# Mutating a minibinder against a Protein NO VEIN C-terminal domain-containing protein

Target sequence: MKKTNKKSDVKAKLAYKKYLEDIGFCNVRITASPADITAEKDEKKYYFEIKMTKQANSYFGAATMTEWKEAIRNPNTFKFVIAKTDENEENFEFIEFTPDEFLKYSTIPPFKVYFNINLNDNNKVSKRNKALQATKEILEEFISFFETSKDK

Starting binder sequence: GKLEILQVLGKILISLGLFALGKYPEIDEIIRVAKEILRSLDDNEAFIRAVEKFMEELDKFIREKVSGKSAEILREYLENMRRAFEEFKRAQ

Predicted complex (target, then binder):
């Protein structure tokens, strides 16, 4: 199992789990799905997606289509959480966002494509065409999700 | 260009999912026109008509069915789409 990139993710999740327990959530579980953490309070189930940063003044990252689908399924109880930490990963500050607040700061559709930047104009046009097609496919998937969710 | 319009469309669709899915049958027409936008990427005239219809239907929905914070958010995204659309048309 590859956990090298996720060692700090684990620390952030454990810290947030303790925070939630301290403020009265119960059944707080670190999970792989549907979110990083699920918990219960006042007979409602809550979902928390943790995004960690060491940067003091910016919160750059990606949220997946699966995460947005879960936010849409649970718009009032799903939270995105920025876990801001120091270089030693010993102290965390948590900033919670509702999905609509998080969307305001998001560039959508998000996709994880690593680019080699090319200064050639022909390659620049090709890169935009690939991005356009990828964006179309992501939007088609969201539309399909809306259509199947409405019918059920 | 078209890419920027689709990026704003994505934010609008997610926002509609957050605020309106399952609550307003009127989003069915908005979603249908969103599909027209996606189907028309290779035909600029059809694309322009689809985007104009989408913005008209979304504007009507916001005015008639949505209020408060949700309406403010959707209006901001609609305005972002209008700006991207005018830039696209100017470059044609």
């Amino acid at each position: 199992m590859k956990k090298t990139n996720k060692k700090s993710d684990v620390k952030a999740k454990l810290a947030y789990k303790k925070y939630l327990e301290d403020i009265g959530f119960c059944n707080v579980r670190i999970t792989a799905s549907p979110a990083d953490i699920t918990a219960e309070k006042d007979e409602k189930k809550y979902y928390f997606e943790i995004k960690m940063t060491k940067q003091a003044n910016s919160y750059f990252g990606a949220a997946t289509m699966t995460e947005w689908k879960e936010a849409i399924r649970n718009p009032n109880t799903f939270k995105f959480v920025i876990a801001k930490t120091d270089e030693n990963e010993e102290n965390f500050e948590f900033i919670e966002f509702t999905p609509d607040e998080f969307l305001k700061y998001s560039t959508i559709p998000p996709f994880k494509v690593y680019f080699n930047i090319n200064l050639n104009d022909n390659n620049k046009v090709s890169k935009r065409n690939k991005a356009l097609q990828a964006t179309k496919e992501i939007l088609e998937e969201f539309i399909s999700f809306f259509e199947t969710s409405k019918d059920k | 260009g078209k890419l920027e319009i689709l990026q704003v469309l994505g934010k609008i669709l997610i926002s509609l999912g957050l605020f309106a899915l399952g609550k307003y049958p009127e989003i069915d027409e908005i979603i249908r026109v969103a599909k027209e936008i996606l189907r028309s990427l290779d035909d600029n005239e059809a694309f322009i008509r689809a985007v104009e219809k989408f913005m008209e239907e979304l504007d009507k929905f916001i005015r008639e069915k949505v209020s408060g914070k949700s309406a403010e958010i959707l209006r901001e995204y609609l305005e972002n789409m209008r700006r991207a659309f005018e830039e696209f048309k100017r470059a044609q």

The target was a Protein NO VEIN C-terminal domain-containing protein, or possibly one domain of it, and the binder was a 92-residue helical miniprotein. The largely helical site included hydrophobic target residues such as Trp68, Ile72, Leu103, Leu132, Leu139, Phe142, Ile143 and Phe146, along with the charged Asp100, Arg128, Lys136, Glu147 and Lys150. The binder's first helix lay across it, flanked by the second and fourth.

All structures and binding effects described here came from computational prediction, with none measured in a laboratory. Each step mutated the best design so far and was compared with it.

## Step 1: Leu18Ile + Ala46Lys + Met81Leu

In the Leu18Ile + Ala46Lys + Met81Leu variant, the binder's predicted hold on the target was essentially unchanged. Leu18, in the first helix, had rested against the target's Ala71, Ile72, Pro99 and Asp100, whereas isoleucine retained only Pro99. Positions 46 and 81, in the third and fourth helices, made no stable contact before or after. Small gains elsewhere, including a hydrogen bond from binder Lys11 to the backbone of target Leu103, may have offset the loss. The starting design was retained.

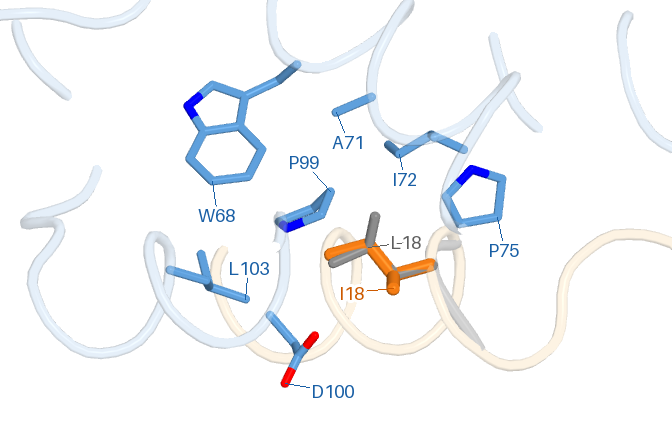
Leu18Ile near target Ala71, Ile72, Pro99 and Asp100, with the old side chain gray, the new one orange and target residues blue. The close-ups each come from a single predicted structure, whose polar contacts are dashed; only those that persist from model to model count as bonds in the text.

## Step 2: Lys35Arg

The computed result for Lys35Arg was practically unaltered binding. In the second helix, both side chains lay against target Ile143 and formed a salt bridge with Glu147. Either long, positively charged residue apparently served, and the mutation was not kept.

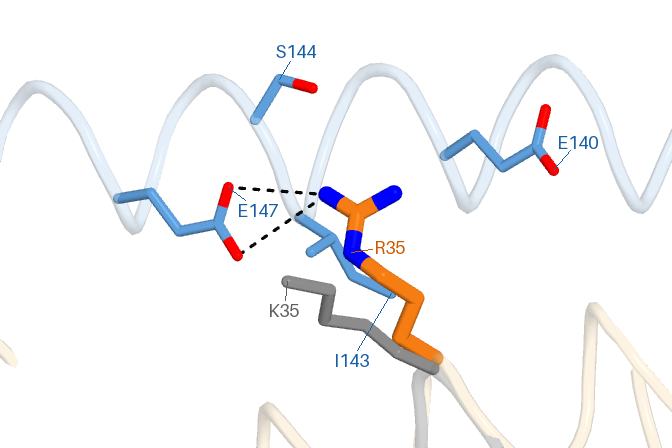
Lys35Arg with target Ile143 and Glu147.

## Step 3: Ile31Phe

For Ile31Phe, the model expected binding to hold steady. This second-helix position touched target Phe146 as either isoleucine or phenylalanine, so the ring found no additional partner. Elsewhere, binder Leu21 reached target Lys150 while binder Leu6 lost Leu139. Ile31 stayed.

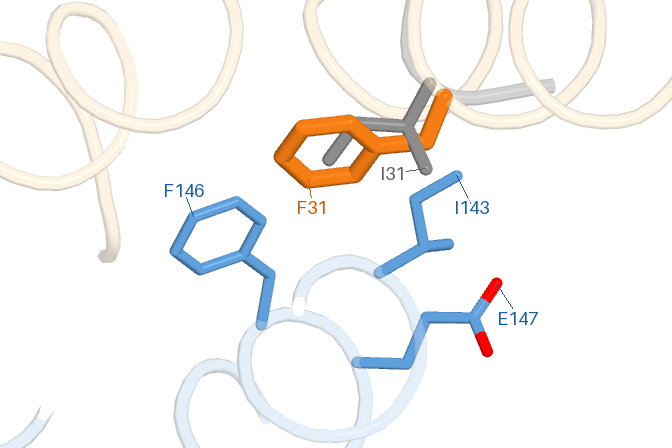
Ile31Phe beside target Ile143, Phe146 and Glu147.

## Step 4: Leu41Glu

Versus the best design so far, Leu41Glu was predicted to be the weaker binder. Leu41, in the loop after the second helix, had covered target Leu132 and Lys136. Glutamate still touched Leu132 and formed a salt bridge with Lys136, but binder Lys2 lost Leu132, and binder Leu6 lost Thr135 and Lys136. An exposed charge pair probably could not repay the loosened nonpolar packing at this end of the site. The mutation was discarded.

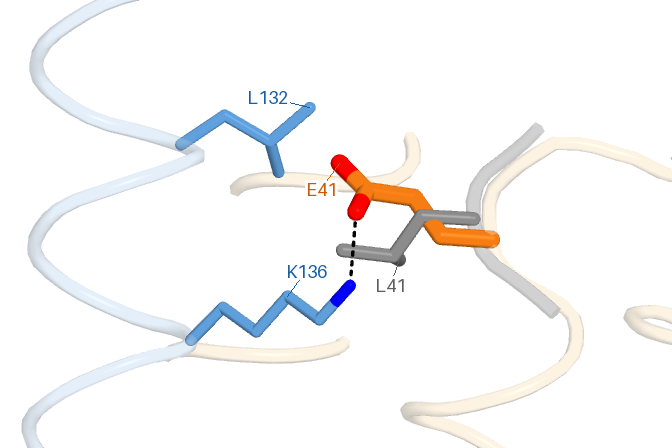
Leu41Glu with target Leu132 and Lys136.

## Step 5: Leu6Phe + Phe19Tyr + Leu21Met

Leu6Phe + Phe19Tyr + Leu21Met was predicted to leave the binder about as good as before. In the first helix, Phe6 kept leucine's target partners, Leu132, Thr135, Lys136 and Leu139, and Tyr19 added a hydrogen bond to its existing contact with Asp100. In the following loop, Met21 extended beyond target Phe146 to Ile72, Phe145 and Ser149. The contacts did not explain why this broader interface brought no benefit. None of these mutations was carried forward.

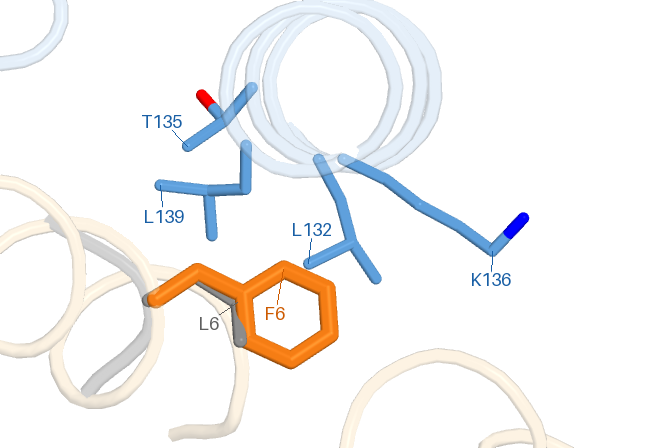
Leu6Phe among target Leu132, Thr135, Lys136 and Leu139.

## Step 6: Gly17Val + Leu18Gly + Leu41Pro

In the Gly17Val + Leu18Gly + Leu41Pro variant, the predicted hold on the target was far weaker. The model could not place the binder reliably, so only the earlier contacts offered clues. Gly17, in the first helix, had just grazed target Ile72 and Phe146, where valine might have been crowded. Glycine at 18 removed the side chain facing Ala71 and Ile72 and could have destabilized the helix, while proline constrained the loop beside target Leu132. The causes could not be separated, and the variant was dropped.

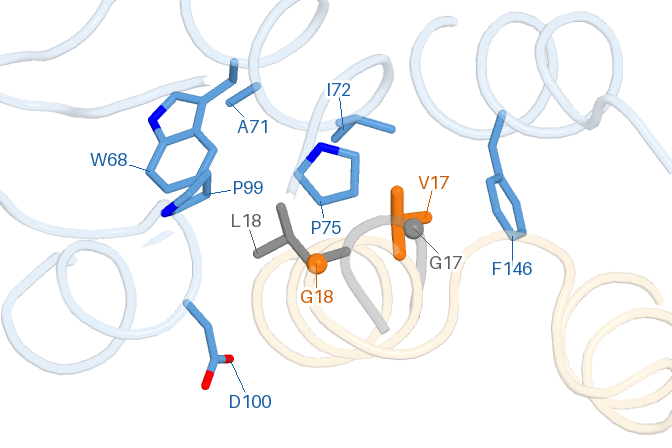
Leu18Gly and Gly17Val near target Ala71, Ile72, Pro99 and Phe146.

## Step 7: Leu18Tyr

The calculation for Leu18Tyr gave weaker binding. Tyrosine hydrogen-bonded to target Asp100 and the backbone of Pro75, and lay against both residues and Pro99, but it gave up Ala71 and Ile72. Since the Ile18 variant had lost those same partners without a net penalty, the larger, more polar ring itself may have fitted poorly. Leu18 was retained.

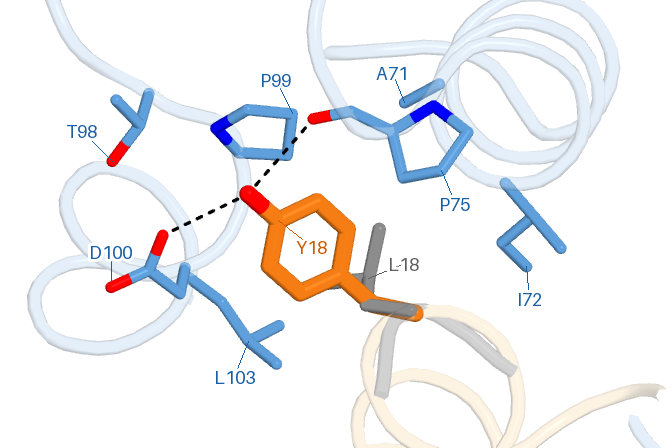
Leu18Tyr with target Ala71, Ile72, Pro75, Pro99 and Asp100.

## Step 8: Lys2Val + Leu18Ala + Leu41Phe

For Lys2Val + Leu18Ala + Leu41Phe, the model expected binding to fall sharply. No dependable bound arrangement emerged. Lys2, at the start of the first helix, and Leu41 had both touched target Leu132, so two mutations altered the same patch. Alanine was probably too short to fill Leu18's place by target Ile72 and Pro99. This fitted a preference for a medium-sized aliphatic residue at 18, although the other mutations may have been responsible. The variant was set aside.

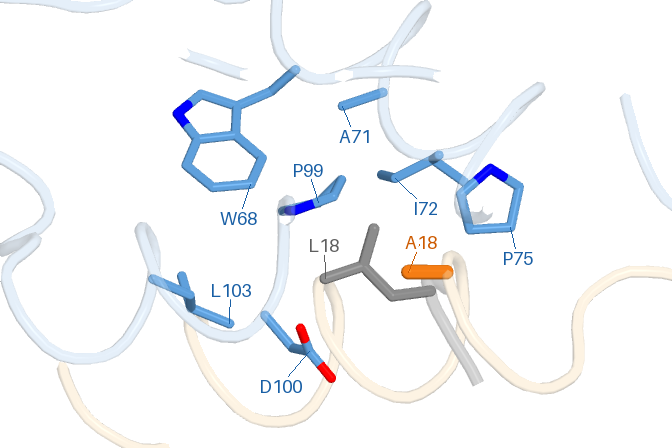
Leu18Ala facing target Ala71, Ile72, Pro99 and Asp100.

## Step 9: Ile73Leu

Versus the best design so far, Ile73Leu was modelled as an about equally good binder. This fourth-helix residue kept its contact with target Asp100 and additionally reached Lys104. Exchanging hydrophobic isomers beside these charged residues apparently mattered little, and the starting design remained in place.

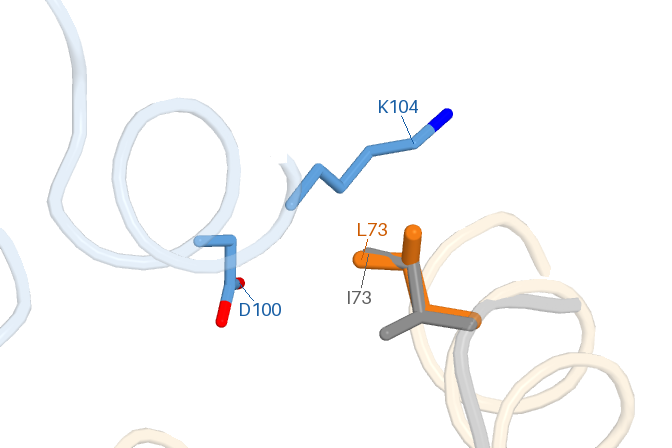
Ile73Leu with target Asp100 and Lys104.

## Step 10: Leu58Phe

Leu58Phe was predicted to leave binding much as it was. Neither residue at this third-helix position made lasting contact with the target. Binder Ile73 lost its contact with target Asp100 at no evident cost, which suggested that it was peripheral. The mutation was not adopted.

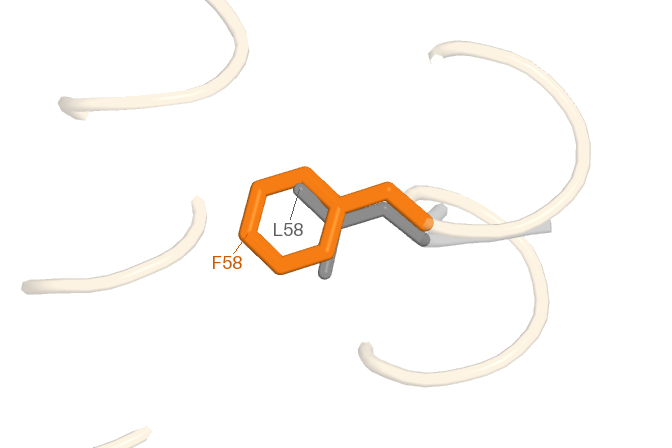
Leu58Phe, with no target residue close enough to be drawn.

## Step 11: Leu13Val + Ile14Gly + Ser15Trp

In the Leu13Val + Ile14Gly + Ser15Trp variant, the computed hold on the target was much weaker. The binder's position became uncertain. In the middle of the first helix, Leu13 had met target Ile143 and Phe146, and Ile14 had nestled among Trp68, Leu103, Ile108 and Phe142. Shrinking both plausibly emptied the hydrophobic center of the interface. Tryptophan might also have clashed where Ser15 had only brushed target Leu103. No single mutation could be blamed, and all were discarded.

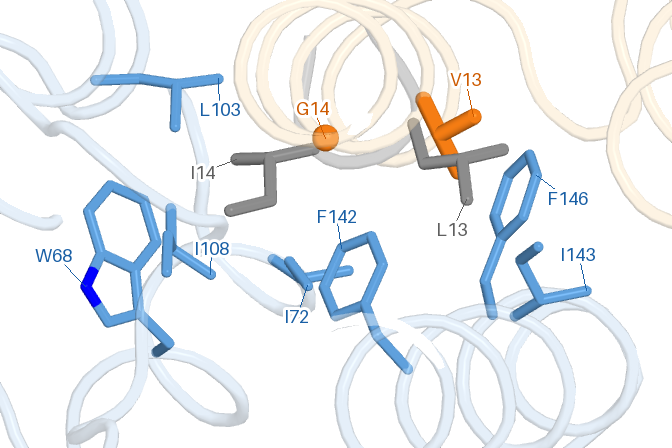
Ile14Gly and Leu13Val with target Trp68, Leu103, Ile108, Phe142, Ile143 and Phe146.

## Step 12: Leu3Ala

The computed result for Leu3Ala was weaker binding. Near the start of the first helix, Leu3 had leaned on target Ala131 and Leu132, whereas alanine touched Phe111 instead. The salt bridge between binder Glu4 and target Arg128 disappeared, although binder Gln7 gained a hydrogen bond to the backbone of Ile108. The larger side chain probably helped seat this end of the helix, and Leu3 was kept.

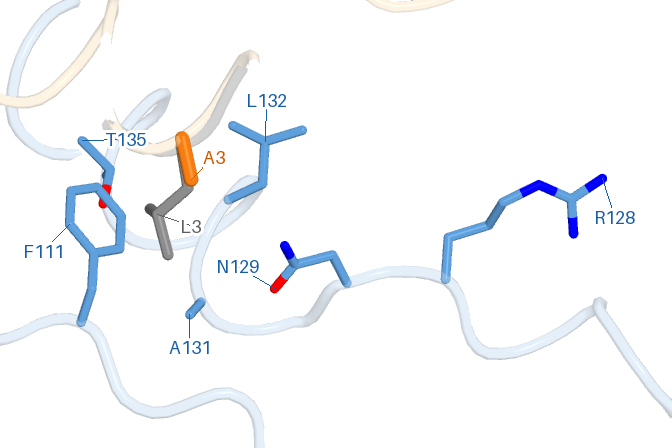
Leu3Ala near target Phe111, Arg128, Ala131 and Leu132.

## Step 13: Gly10Phe

For Gly10Phe, the model expected binding to rise. Gly10, in the first helix, had made only marginal contact with target Ile108 and Leu139. Phenylalanine settled against both and also reached Met65, Ile138 and Phe142. Neighboring contacts shifted: binder Leu13 exchanged target Phe146 for Phe142, Ile14 lost Ile108, and Lys11 gained a hydrogen bond to the Leu103 backbone. Burying a ring in this hydrophobic recess likely accounted for the gain. The variant became the best design so far.

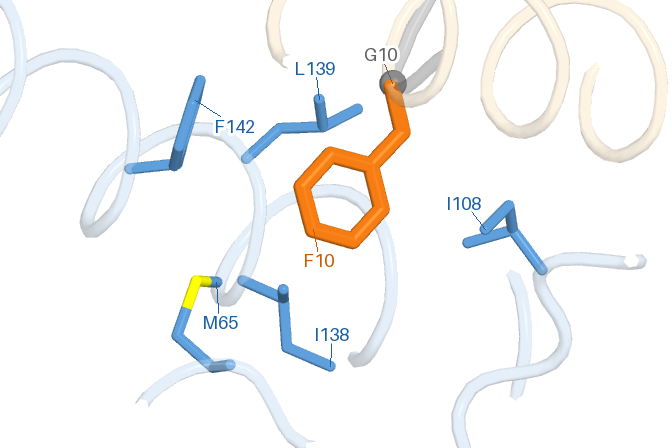
Gly10Phe among target Met65, Ile108, Ile138, Leu139 and Phe142.

## Step 14: Met81Leu

Versus the Phe10 design, the Met81Leu variant was predicted to bind about equally well. As in step 1, position 81 had no persistent target partner. The only gain was a contact between binder Asp28 and target Lys150, and the mutation was not retained.

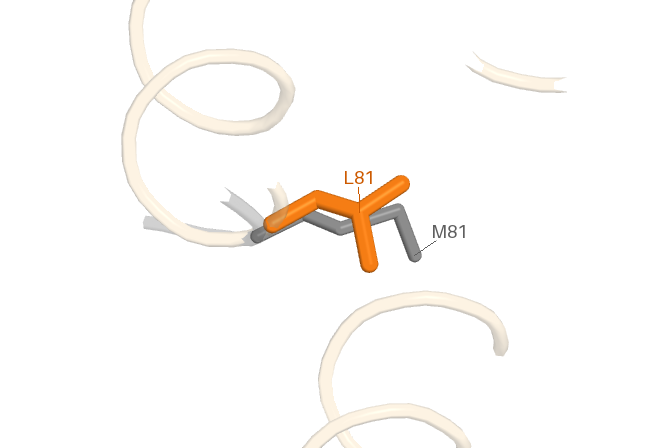
Met81Leu, with no target residue within drawing range.

## Step 15: Phe10Gly + Met55Glu + Leu74Lys

Against the best design so far, Phe10Gly + Met55Glu + Leu74Lys was predicted to make a far better binder. Restoring glycine gave up the ring's contacts and left position 10 skimming target Pro110, Phe111 and Leu139. Positions 55 and 74, in the third and fourth helices, had no stable target contact before or after. Binder Lys11 and Ile14 gained target Pro110, and Leu3 gained Arg128, while Leu6 lost Leu132, Gln7 lost Ile108 and Ile73 lost Asp100.

These contacts did not readily explain so large an effect. However, the variant differed from the starting design only by Met55Glu + Leu74Lys, so its advantage over the start belonged to one or both of those mutations. Replacing hydrophobic residues with charged ones may have changed how the binder's helices settled together. Whether Phe10 would help alongside them was not tested. This variant became the best design so far.

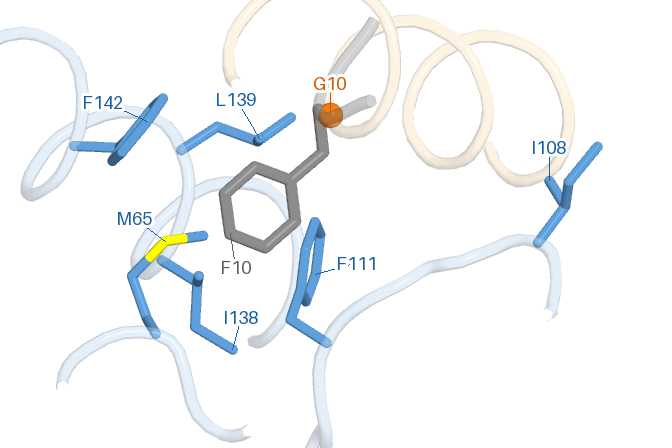
Phe10Gly with target Met65, Ile108, Phe111, Leu139 and Phe142.

## Step 16: Leu6Glu + Ile14Val + Leu41Ile

In the Leu6Glu + Ile14Val + Leu41Ile variant, the expected hold on the target was far weaker. The model found no trustworthy placement. Leu6 had lain against target Lys136 and Leu139, so glutamate would have brought charge to a partly nonpolar surface. Valine shortened the side chain that had met target Trp68, Leu103, Pro110 and Phe142, and isoleucine changed the branching beside Leu132 and Lys136. Any of these could have contributed, and the variant was dropped.

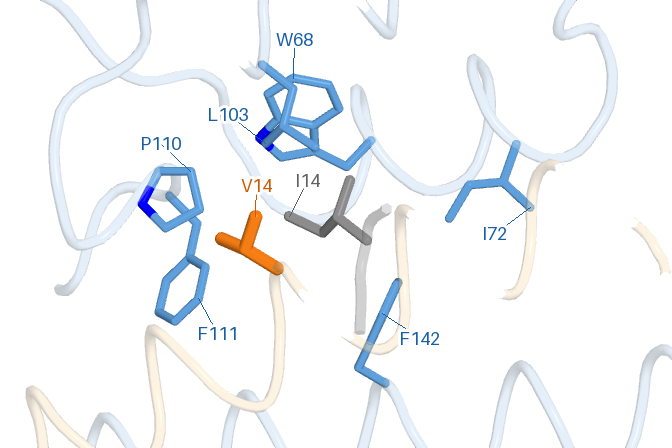
Ile14Val near target Trp68, Leu103, Pro110 and Phe142, with the variant superimposed on the earlier design's pose.

## Final design

The best design overall came from step 15 and carried Met55Glu + Leu74Lys relative to the start. Its interface was modelled with confidence, and its predicted binding was far stronger than that of the starting design.

Final binder sequence: GKLEILQVLGKILISLGLFALGKYPEIDEIIRVAKEILRSLDDNEAFIRAVEKFEEELDKFIREKVSGKSAEIKREYLENMRRAFEEFKRAQ

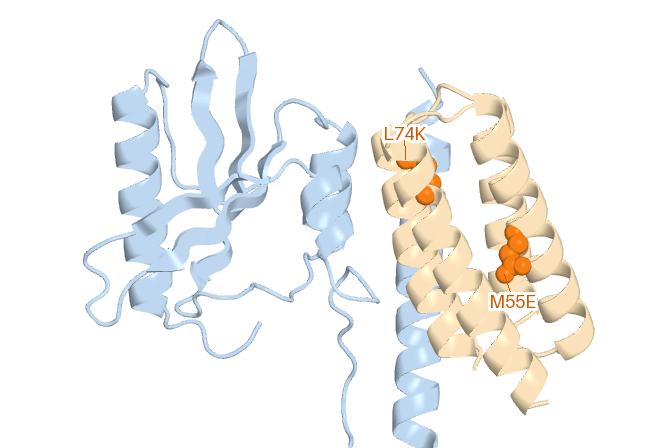
The whole final complex, with the target pale blue, the binder pale orange and side chains that differ from the start as orange spheres.

## What the predictions favored at this target

The predictions favored a hydrophobic face on the binder's first helix: Leu3 against target Ala131 and Leu132, Leu6 and Leu9 against Leu139, Leu13 against Phe142 and Ile143, and Ile14 among Trp68, Leu103, Pro110 and Phe142. Position 18, by target Pro99, appeared to suit a medium-sized aliphatic residue. Position 10 worked as glycine, although phenylalanine improved the starting design. Binder Ile31, Leu38 and Leu41 extended the nonpolar cover from target Phe146 to Leu132.

Polar contacts bordered this surface. Binder Glu4 paired with target Arg128, Asp28 with Lys150, and lysine or arginine at 35 with Glu147, while Lys11 bonded to the backbone of Leu103 and Ser106. Away from direct contact, the model favored Glu55 and Lys74, tested only together.

The predictions argued against alanine at 3, tyrosine at 18 and glutamate at 41, even though each formed new contacts. Combinations that shortened position 14 or sharply reduced position 18 fared especially poorly, although neither change was tested alone. Extra hydrogen bonds or salt bridges did not by themselves improve predicted binding, and preserving well-fitted hydrophobic side chains appeared to matter more.